An aspartate on a helix of the target, an Asgard group nicotinamide-nucleotide adenylyltransferase, sat where the heavy and light chains of a designed antibody Fv converged. All structures and binding effects described here were predicted by computation, and none was measured in a laboratory.

Target sequence: MRAMMVGRFQPFHMGHLSAVKYILNEVDELILIIAASQQSHQPTNPFTAGERYDMIHYSLVDELGDISRIIIIPANDIRDNGLWVSHLVRLVPKFDVVYTNNPLTKYLFEQGGKKVRTPPLYERKEYSAAHVRDLIRKGDDSWHELVPQAVIKIIKEIKGENRLKIINATDEVYVPKKLQKS

Starting design: VH: EVQLVQSGAEVKKPGASVKVSCKASGYTFTSLQIHWVRQAPGQGLEWIGGINPLLGNTKYRQKFQGRVTMTADTSTSTVYMELSSLRSEDTAVYYCARVRYDEKRRMLLQSFDVWGQGTLVTVSS VL: DVQVTQSPSSLSASVGDRVTITCRSSQSSKINLPLFQISWYLHKPGKAPQLLIYEFSNRFSGVPDRFSGSGSGTDFTLTISSLQPEDFATYYCMQSSFRTATFGQGTKVEIK

Computed backbone of the complex, before any changes:
Amino acid sequence: MRAMMVGRFQPFHMGHLSAVKYILNEVDELILIIAASQQSHQPTNPFTAGERYDMIHYSLVDELGDISRIIIIPANDIRDNGLWVSHLVRLVPKFDVVYTNNPLTKYLFEQGGKKVRTPPLYERKEYSAAHVRDLIRKGDDSWHELVPQAVIKIIKEIKGENRLKIINATDEVYVPKKLQKS
Amino acid sequence: EVQLVQSGAEVKKPGASVKVSCKASGYTFTSLQIHWVRQAPGQGLEWIGGINPLLGNTKYRQKFQGRVTMTADTSTSTVYMELSSLRSEDTAVYYCARVRYDEKRRMLLQSFDVWGQGTLVTVSS
Amino acid sequence: DVQVTQSPSSLSASVGDRVTITCRSSQSSKINLPLFQISWYLHKPGKAPQLLIYEFSNRFSGVPDRFSGSGSGTDFTLTISSLQPEDFATYYCMQSSFRTATFGQGTKVEIK
Repeated sequence: MRAMMVGRFQPFHMGHLSAVKYILNEVDELILIIAASQQSHQPTNPFTAGERYDMIHYSLVDELGDISRIIIIPANDIRDNGLWVSHLVRLVPKFDVVYTNNPLTKYLFEQGGKKVRTPPLYERKEYSAAHVRDLIRKGDDSWHELVPQAVIKIIKEIKGENRLKIINATDEVYVPKKLQKS
Repeated sequence: EVQLVQSGAEVKKPGASVKVSCKASGYTFTSLQIHWVRQAPGQGLEWIGGINPLLGNTKYRQKFQGRVTMTADTSTSTVYMELSSLRSEDTAVYYCARVRYDEKRRMLLQSFDVWGQGTLVTVSS
Repeated sequence: DVQVTQSPSSLSASVGDRVTITCRSSQSSKINLPLFQISWYLHKPGKAPQLLIYEFSNRFSGVPDRFSGSGSGTDFTLTISSLQPEDFATYYCMQSSFRTATFGQGTKVEIK
């Protein structure tokens, strides 16, 4: 049985890691789709797909050892949610079940004829990418307890704390259509 | 046979450092984490920290942060734990222990299945 | 840091007795599964600790079936259904999560 889990992983955190470990107890293989792979250096999407890939990859090597059962695939967003399922299905190997806590994701995949499972609820406020990003912006090192050590190492290597401060300071409200094209 | 073999007993003065070795054999050294646990006389077991030999990443208990350093030498399949600024309360038997790989679940479980024989470190003036 | 408290600190028992040791964690297993783990160890003087129970209730290879683990939330137990002469030792629970571990203070099981 092969499962799929989709998320932005901005950044990968302990809630994501817990979900991965849970899913691998129920299935043989797992596809992790990095959503919105084209987005970076934005308030809600500060990290590139490549940086997010490395955060996930090294966290899973560190925590699981053998990651041969895990396939990580970056995928671009598309505007039309009604086409989103078929878009993802064309990009990835066959999968049998989707794991998500997101009601819209569940609805869209069920409409696309996919089985959906909901992993156990974790303490959501503590383990959220938005909360992690907020702590980083504030210079509050308590975010170190919310993410795998590989994520800490990579964020420091890319000077990601400073990146989030710069993004927050320049808070762009409007981006011209020509600039959104890349 | 999977084994963890530690270096011999050490006697140190307060303020010194000690470096204990743990040589692994019988498995792929870089595949599993090595952790360190100590027991002071009349006390229970106390976790110190651990290292992933593949990545060199470490995690230490807060109380040892700044005094402990763990390193791995893949060429000799050996992990080292160095504890600095020694005090009399650091007198203990120090164990290295391997994190368990669960074949059925095909992942690491944070429990310790193989232990070294222990190394007595005595800190006395 | 997670705090782990065992009770009792010691007990006296005879061969054949049923023994129950409890372990209480300051952090609940219901919040952080599967990151939250409980394991149990046996420790005799002059020897290295030995793994008995991992992941709450699973017996490690070679561990007799008289040893069982149970519990959820913050409260966990190790039960020895019929104490044997080789079972007189100190027992530790260990809470672990994401590359960290905390031992309870131990429970010494002594012959009556």

Numbering is sequential along each chain and follows no antibody scheme. Binder residues are marked heavy or light, and unmarked residues belong to the target.

At the start, that aspartate, Asp62, was hydrogen-bonded to heavy Gln33 and heavy Asn52, lay against heavy Leu55 and formed a salt bridge with light Arg99. CDR-H3 covered Glu63, Leu64 and Arg69, while CDR-L1 rested on the helix carrying Ser18 and Lys21. Each trial was made from the baseline, the best design up to that point.

Trial 1 combined heavy Arg105Lys with heavy Gln110His and left computed binding about level. In CDR-H3, the lysine kept a backbone hydrogen bond with Arg69 but lost the arginine's bond to Asn25, while the histidine added one to Glu63. Gains and losses may have offset each other, and the baseline stayed unchanged.

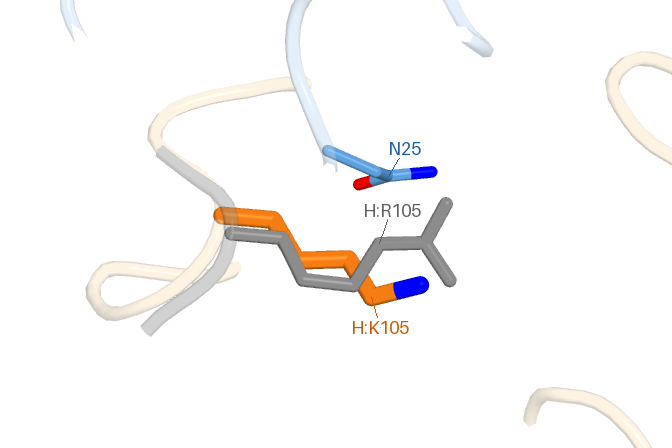
Heavy Arg105Lys is shown beside target Asn25, with the old side chain gray, the new one orange and the target residue blue. The close-ups each come from a single predicted structure, whose polar contacts are dashed; a bond that most other predictions lack is treated as absent in the text.

In trial 2, heavy Asp113Ser with light Ser29Pro, light Ile31Ser and light Pro34Gly ranked far lower. Light Pro34 had fitted against Lys21, Tyr22 and Tyr122, whereas the other positions had made little or no contact. The variant could not be placed reliably. Adding one proline and removing another may have reshaped CDR-L1, but no change was isolated.

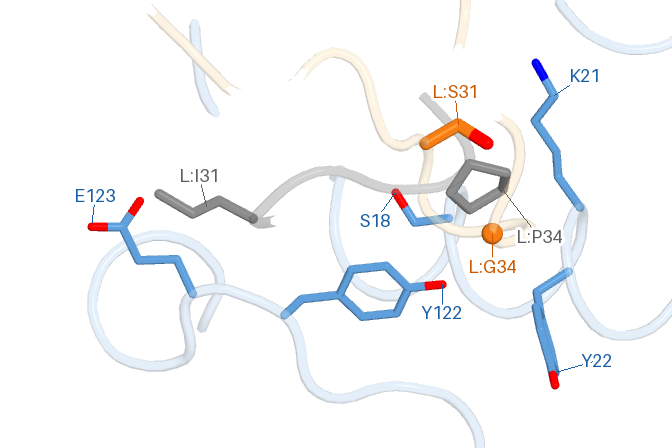
Light Pro34Gly and light Ile31Ser are overlaid on the earlier pose, near target Ser18, Lys21, Tyr22 and Tyr122.

Trial 3, heavy Tyr101Thr, was predicted to destabilize the complex. This CDR-H3 tyrosine had only grazed Leu64 and Asp66, and the variant's binding geometry was uncertain. Such faint contacts did not explain the loss, although the ring may have supported the loop's shape.

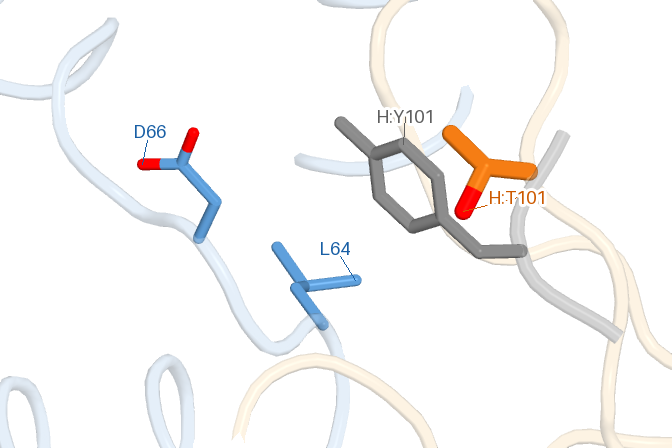
Heavy Tyr101Thr is shown with target Leu64 and Asp66.

Trial 4 introduced heavy Leu55Phe, heavy Lys59Asn, heavy Arg105Gln and heavy Met107Gln, and computed binding fell sharply. The original side chains had, respectively, covered Tyr58 and Asp62, paired with Glu145, bonded to Asn25 and leaned on Leu64. No dependable structure emerged, but losing a charge pair and a nonpolar contact together could plausibly have contributed.

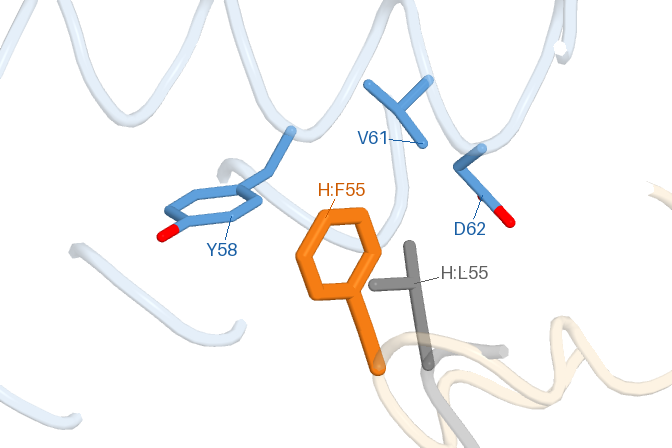
Heavy Leu55Phe is shown with target Tyr58, Val61 and Asp62.

Trial 5, comprising heavy Leu54His, heavy Arg106Ser, heavy Leu108Gly and light Arg99Asp, came out far behind in the prediction. Glycine removed the side chain that had lain on Glu63 and Leu64, and aspartate replaced the positive partner of Asp62 with a like charge. Repulsion was a reasonable suspect, though the grouped changes and an unresolved pose left the cause open.

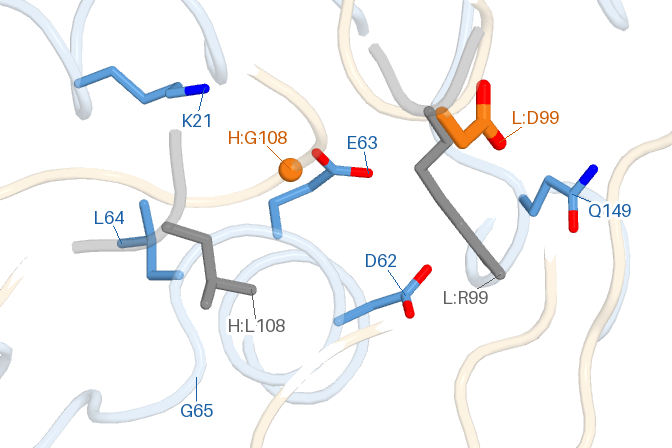
Light Arg99Asp and heavy Leu108Gly are overlaid on the earlier pose, near target Asp62, Glu63 and Leu64.

In trial 6, heavy Asn52Met with light Ile31Thr was computed to be strongly unfavorable. Methionine could not replace the hydrogen bond that the CDR-H2 asparagine had donated to Asp62, while light Ile31 had merely brushed Leu121 and Tyr122. The lost bond seemed the likelier cause, but the modelled complex was too uncertain to confirm it.

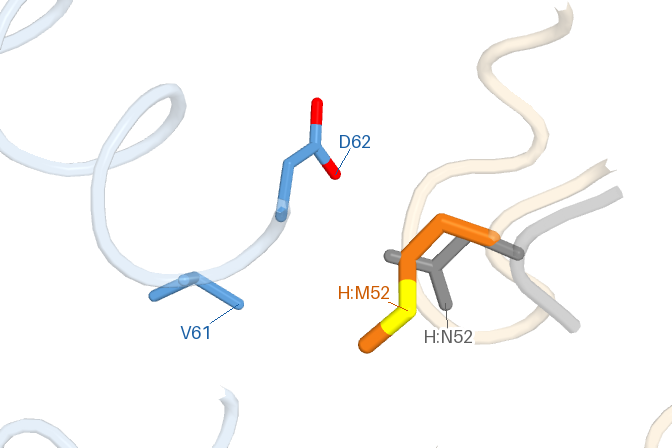
Heavy Asn52Met is shown with target Val61 and Asp62.

Trial 7 joined heavy Gln33Phe, heavy Met107Leu, light Pro34Ile and light Arg99Lys, and ranked much lower. Every replaced residue had touched the target, and no reliable placement was found. Phenylalanine lacked the amide with which heavy Gln33, in CDR-H1, had bonded to the Asp62 backbone, one of several possible costs.

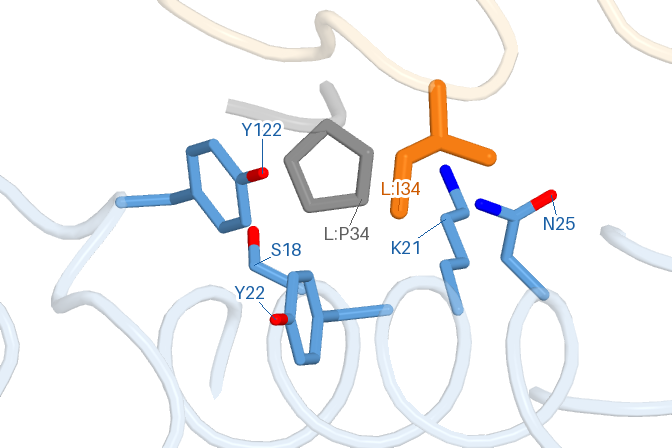
Light Pro34Ile is shown with target Ser18, Lys21, Tyr22, Asn25 and Tyr122.

With heavy Lys59Arg and light Leu35Lys in trial 8, computed binding went down. The heavy change conserved the charge that had paired with Glu145. The light change put a positive charge where leucine had nestled against Leu17, Ser18 and Lys21, probably a poor match for a partly nonpolar patch with its own lysine. The new contacts could not be assigned.

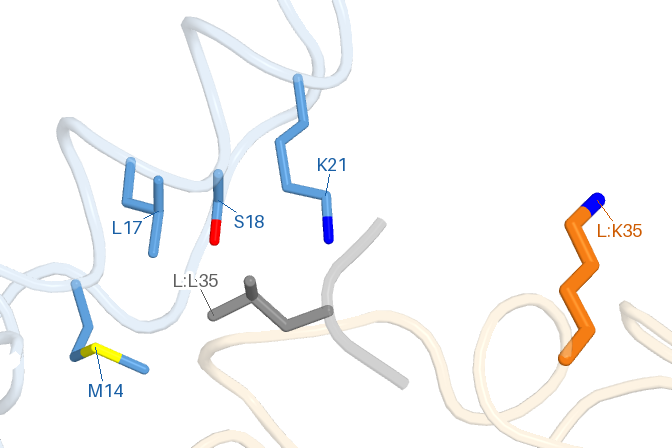
Light Leu35Lys is overlaid on the earlier pose, near target Met14, Leu17, Ser18 and Lys21.

Trial 9, heavy Leu55Met with light Asn32Leu, was predicted to destabilize the complex greatly. Heavy Leu55 had rested on Tyr58 and Asp62, while light Asn32 had scarcely reached Ser18 and Tyr122. Flexible methionine may have filled the space less well than branched leucine, but there was no trustworthy pose to check.

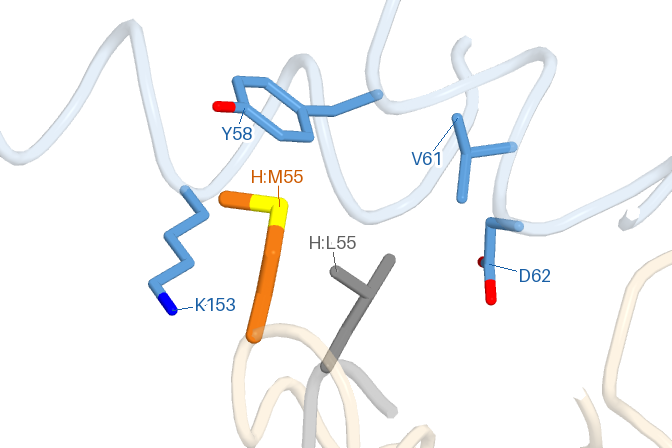
Heavy Leu55Met is shown with target Tyr58, Val61, Asp62 and Lys153.

In trial 10, heavy Leu54Phe ranked lower. The CDR-H2 ring settled on Val61, which leucine had only skimmed, and heavy Asn52 gained a bond to the Asp62 backbone, but light Pro34 parted from Tyr122. These contacts did not clearly explain the result; the extra bulk may have shifted the binder.

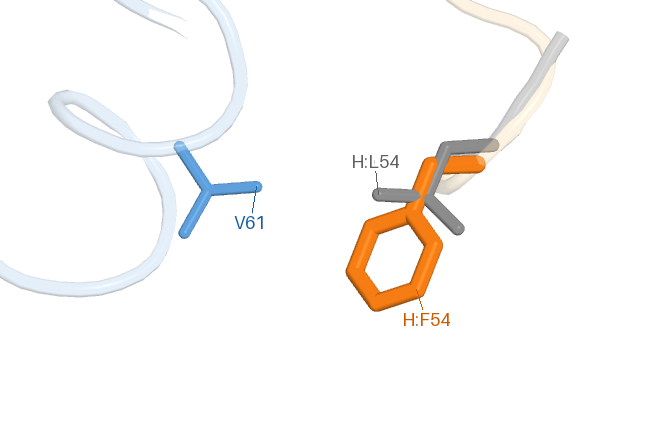
Heavy Leu54Phe is shown with target Val61.

Trial 11, heavy Asn57Leu, was predicted to stabilize the complex greatly. The CDR-H2 asparagine had made only glancing contact with Asp62, Gln149 and Lys153, whereas leucine fitted against these residues and Ala150. A nonpolar side chain probably suited the alanine and the hydrocarbon stems of its polar neighbors. Light Pro34 again left Tyr122, so that loss alone was unlikely to explain trial 10. This variant became the baseline.

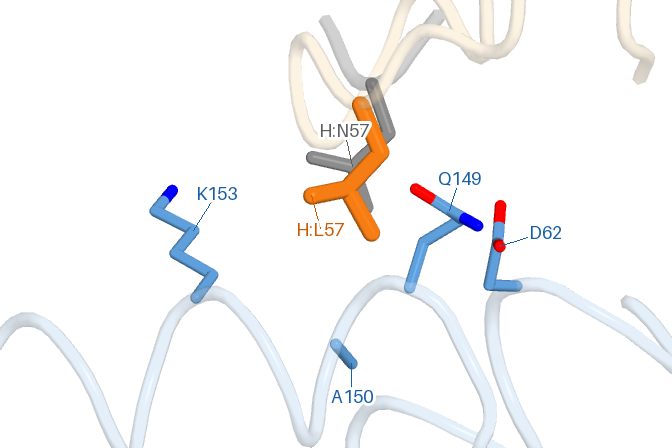
Heavy Asn57Leu is shown with target Asp62, Gln149, Ala150 and Lys153.

Trial 12 paired heavy Lys59Arg with light Phe98Ser and came out ahead in the prediction. The arginine formed its salt bridge with Asp62 instead of Glu145, and light Arg99 released Asp62. In CDR-L3, serine traded the ring's contacts with Met14, Leu17, Glu63 and Pro148 for a hydrogen bond to Glu63, whose carboxylate may have preferred a polar neighbor. Light Asn32 also gained a bond to Ser18. Neither change could be credited alone, and both were carried forward.

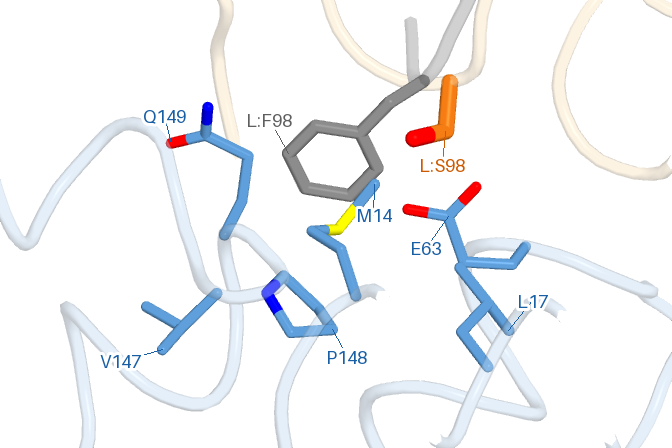
Light Phe98Ser is shown with target Met14, Leu17, Glu63 and Pro148.

In trial 13, heavy Gln33His, heavy Arg59Lys, light Ser97Phe and light Arg99Gln together raised computed binding. Histidine kept the hydrogen bonds to the backbone and side chain of Asp62 and also pressed against it, while the restored lysine returned to Glu145. Light Phe97 reached Tyr127 from a position that had lacked steady contact. Light Gln99 bonded to Asp62, giving up the arginine's contacts with Met14, Glu145 and the backbones of His144 and Val147. Closer enclosure of Asp62 and the aromatic contact may each have helped, and the whole set entered the baseline.

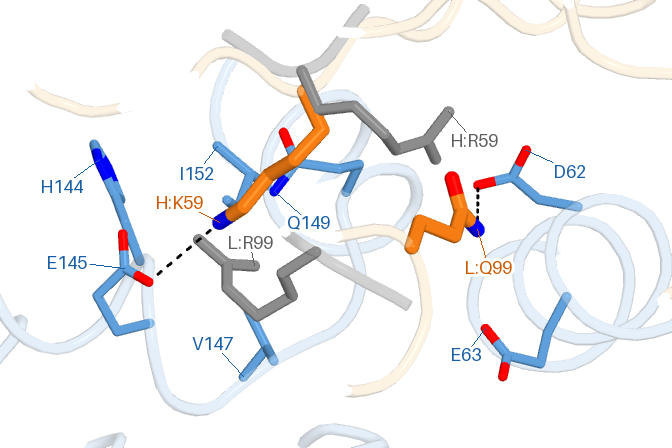
Light Arg99Gln and heavy Arg59Lys are shown with target Asp62, His144, Glu145, Val147 and Gln149.

Trial 14, heavy His33Tyr, was computed to be unfavorable. Tyrosine still touched and bonded to Asp62 but lost the bond to its backbone. The bonds from light Gln99 to Asp62 and from light Asn32 to Ser18 also disappeared, although other light-chain contacts formed. The larger ring may have disturbed the polar network around the aspartate.

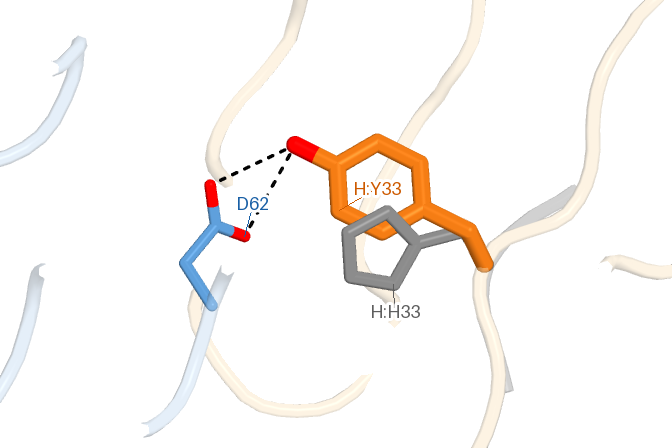
Heavy His33Tyr is shown with target Asp62.

In trial 15, light Asn32Leu with light Pro34Gly ranked about even with the baseline, which was retained. Leucine gave up the Ser18 hydrogen bond and spread over Met14, Ser18, Glu123 and Tyr127, while glycine exchanged the proline's packing for a backbone bond with Lys21. Light Leu33 gained contacts, but light Phe97 lost Tyr127. Each change had appeared in a steep predicted loss, in trials 9 and 2 respectively, suggesting that companion changes or context had mattered there.

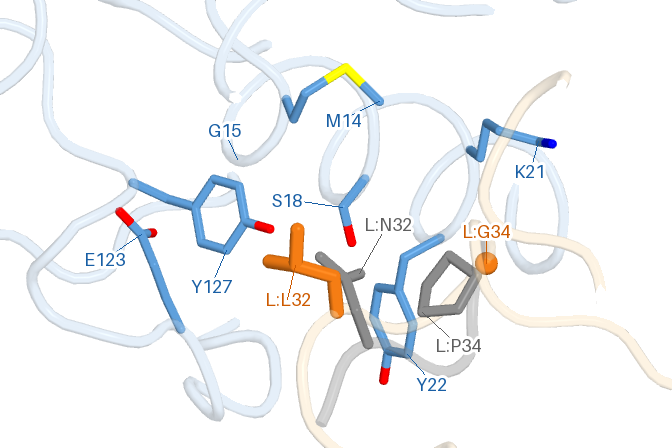
Light Asn32Leu and light Pro34Gly are shown with target Met14, Ser18, Lys21, Glu123 and Tyr127.

Trial 16 combined heavy Thr58Glu, heavy Tyr101Glu, heavy Leu108Gly and light Ile31Ala, and came out behind in the prediction. It removed the packing of heavy Tyr101 against Asp66, heavy Leu108 against Leu64 and Gly65, and light Ile31 against Arg124. CDR-H3 also lost hold of Arg69. New backbone bonds, from heavy Glu58 to Gln149 and heavy Gly108 to Glu63, apparently did not compensate.

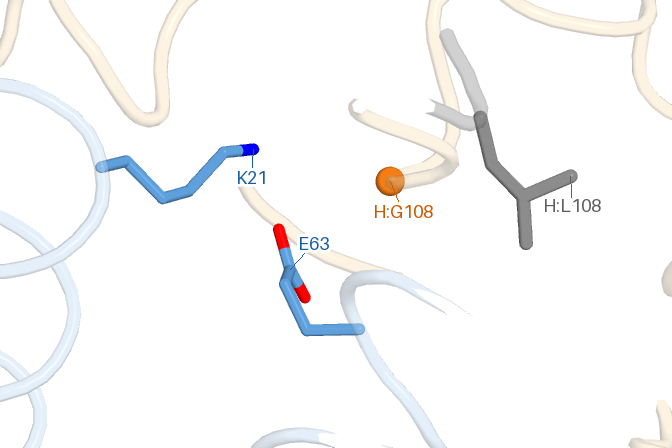
Heavy Leu108Gly is shown with target Lys21 and Glu63, with the old binder overlaid on the new pose.

The best design overall came from trial 13. It ranked far above the start, had a confidently predicted interface, and carried heavy Gln33His, heavy Asn57Leu, light Ser97Phe, light Phe98Ser and light Arg99Gln.

Final design: VH: EVQLVQSGAEVKKPGASVKVSCKASGYTFTSLHIHWVRQAPGQGLEWIGGINPLLGLTKYRQKFQGRVTMTADTSTSTVYMELSSLRSEDTAVYYCARVRYDEKRRMLLQSFDVWGQGTLVTVSS VL: DVQVTQSPSSLSASVGDRVTITCRSSQSSKINLPLFQISWYLHKPGKAPQLLIYEFSNRFSGVPDRFSGSGSGTDFTLTISSLQPEDFATYYCMQSFSQTATFGQGTKVEIK

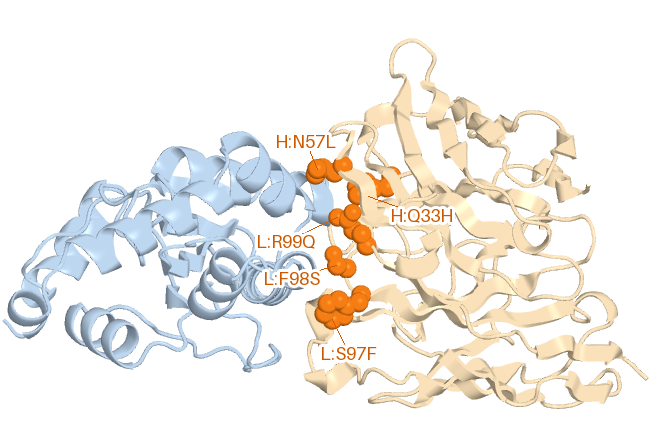
The whole final complex is shown with the target pale blue, the binder pale orange and the side chains that differ from the start as orange spheres.

The predictions favored a binder that surrounded Asp62 with hydrogen-bond donors, namely heavy His33, heavy Asn52 and light Gln99, and flanked it with leucines at heavy 55 and 57. Heavy Leu57, against the helix bearing Gln149 and Ala150, was the only gain traced to a single change. Support for a positive heavy Lys59 at Glu145, a small polar light Ser98 at Glu63 and an aromatic light Phe97 at Tyr127 came from grouped changes. The preferred design also kept large side chains at heavy 101, 107 and 108 over Leu64 to Asp66, and a nonpolar light Leu35 by Leu17, while light 32 and 34 tolerated joint replacement.

The predictions disfavored tyrosine at heavy 33, phenylalanine at heavy 54 and threonine at heavy 101, each tested alone. With less certainty, because other changes accompanied them, they also argued against methionine at heavy 52, replacement of heavy Leu55, glycine at heavy 108, lysine at light 35 and a negative charge at light 99, next to the target's aspartate.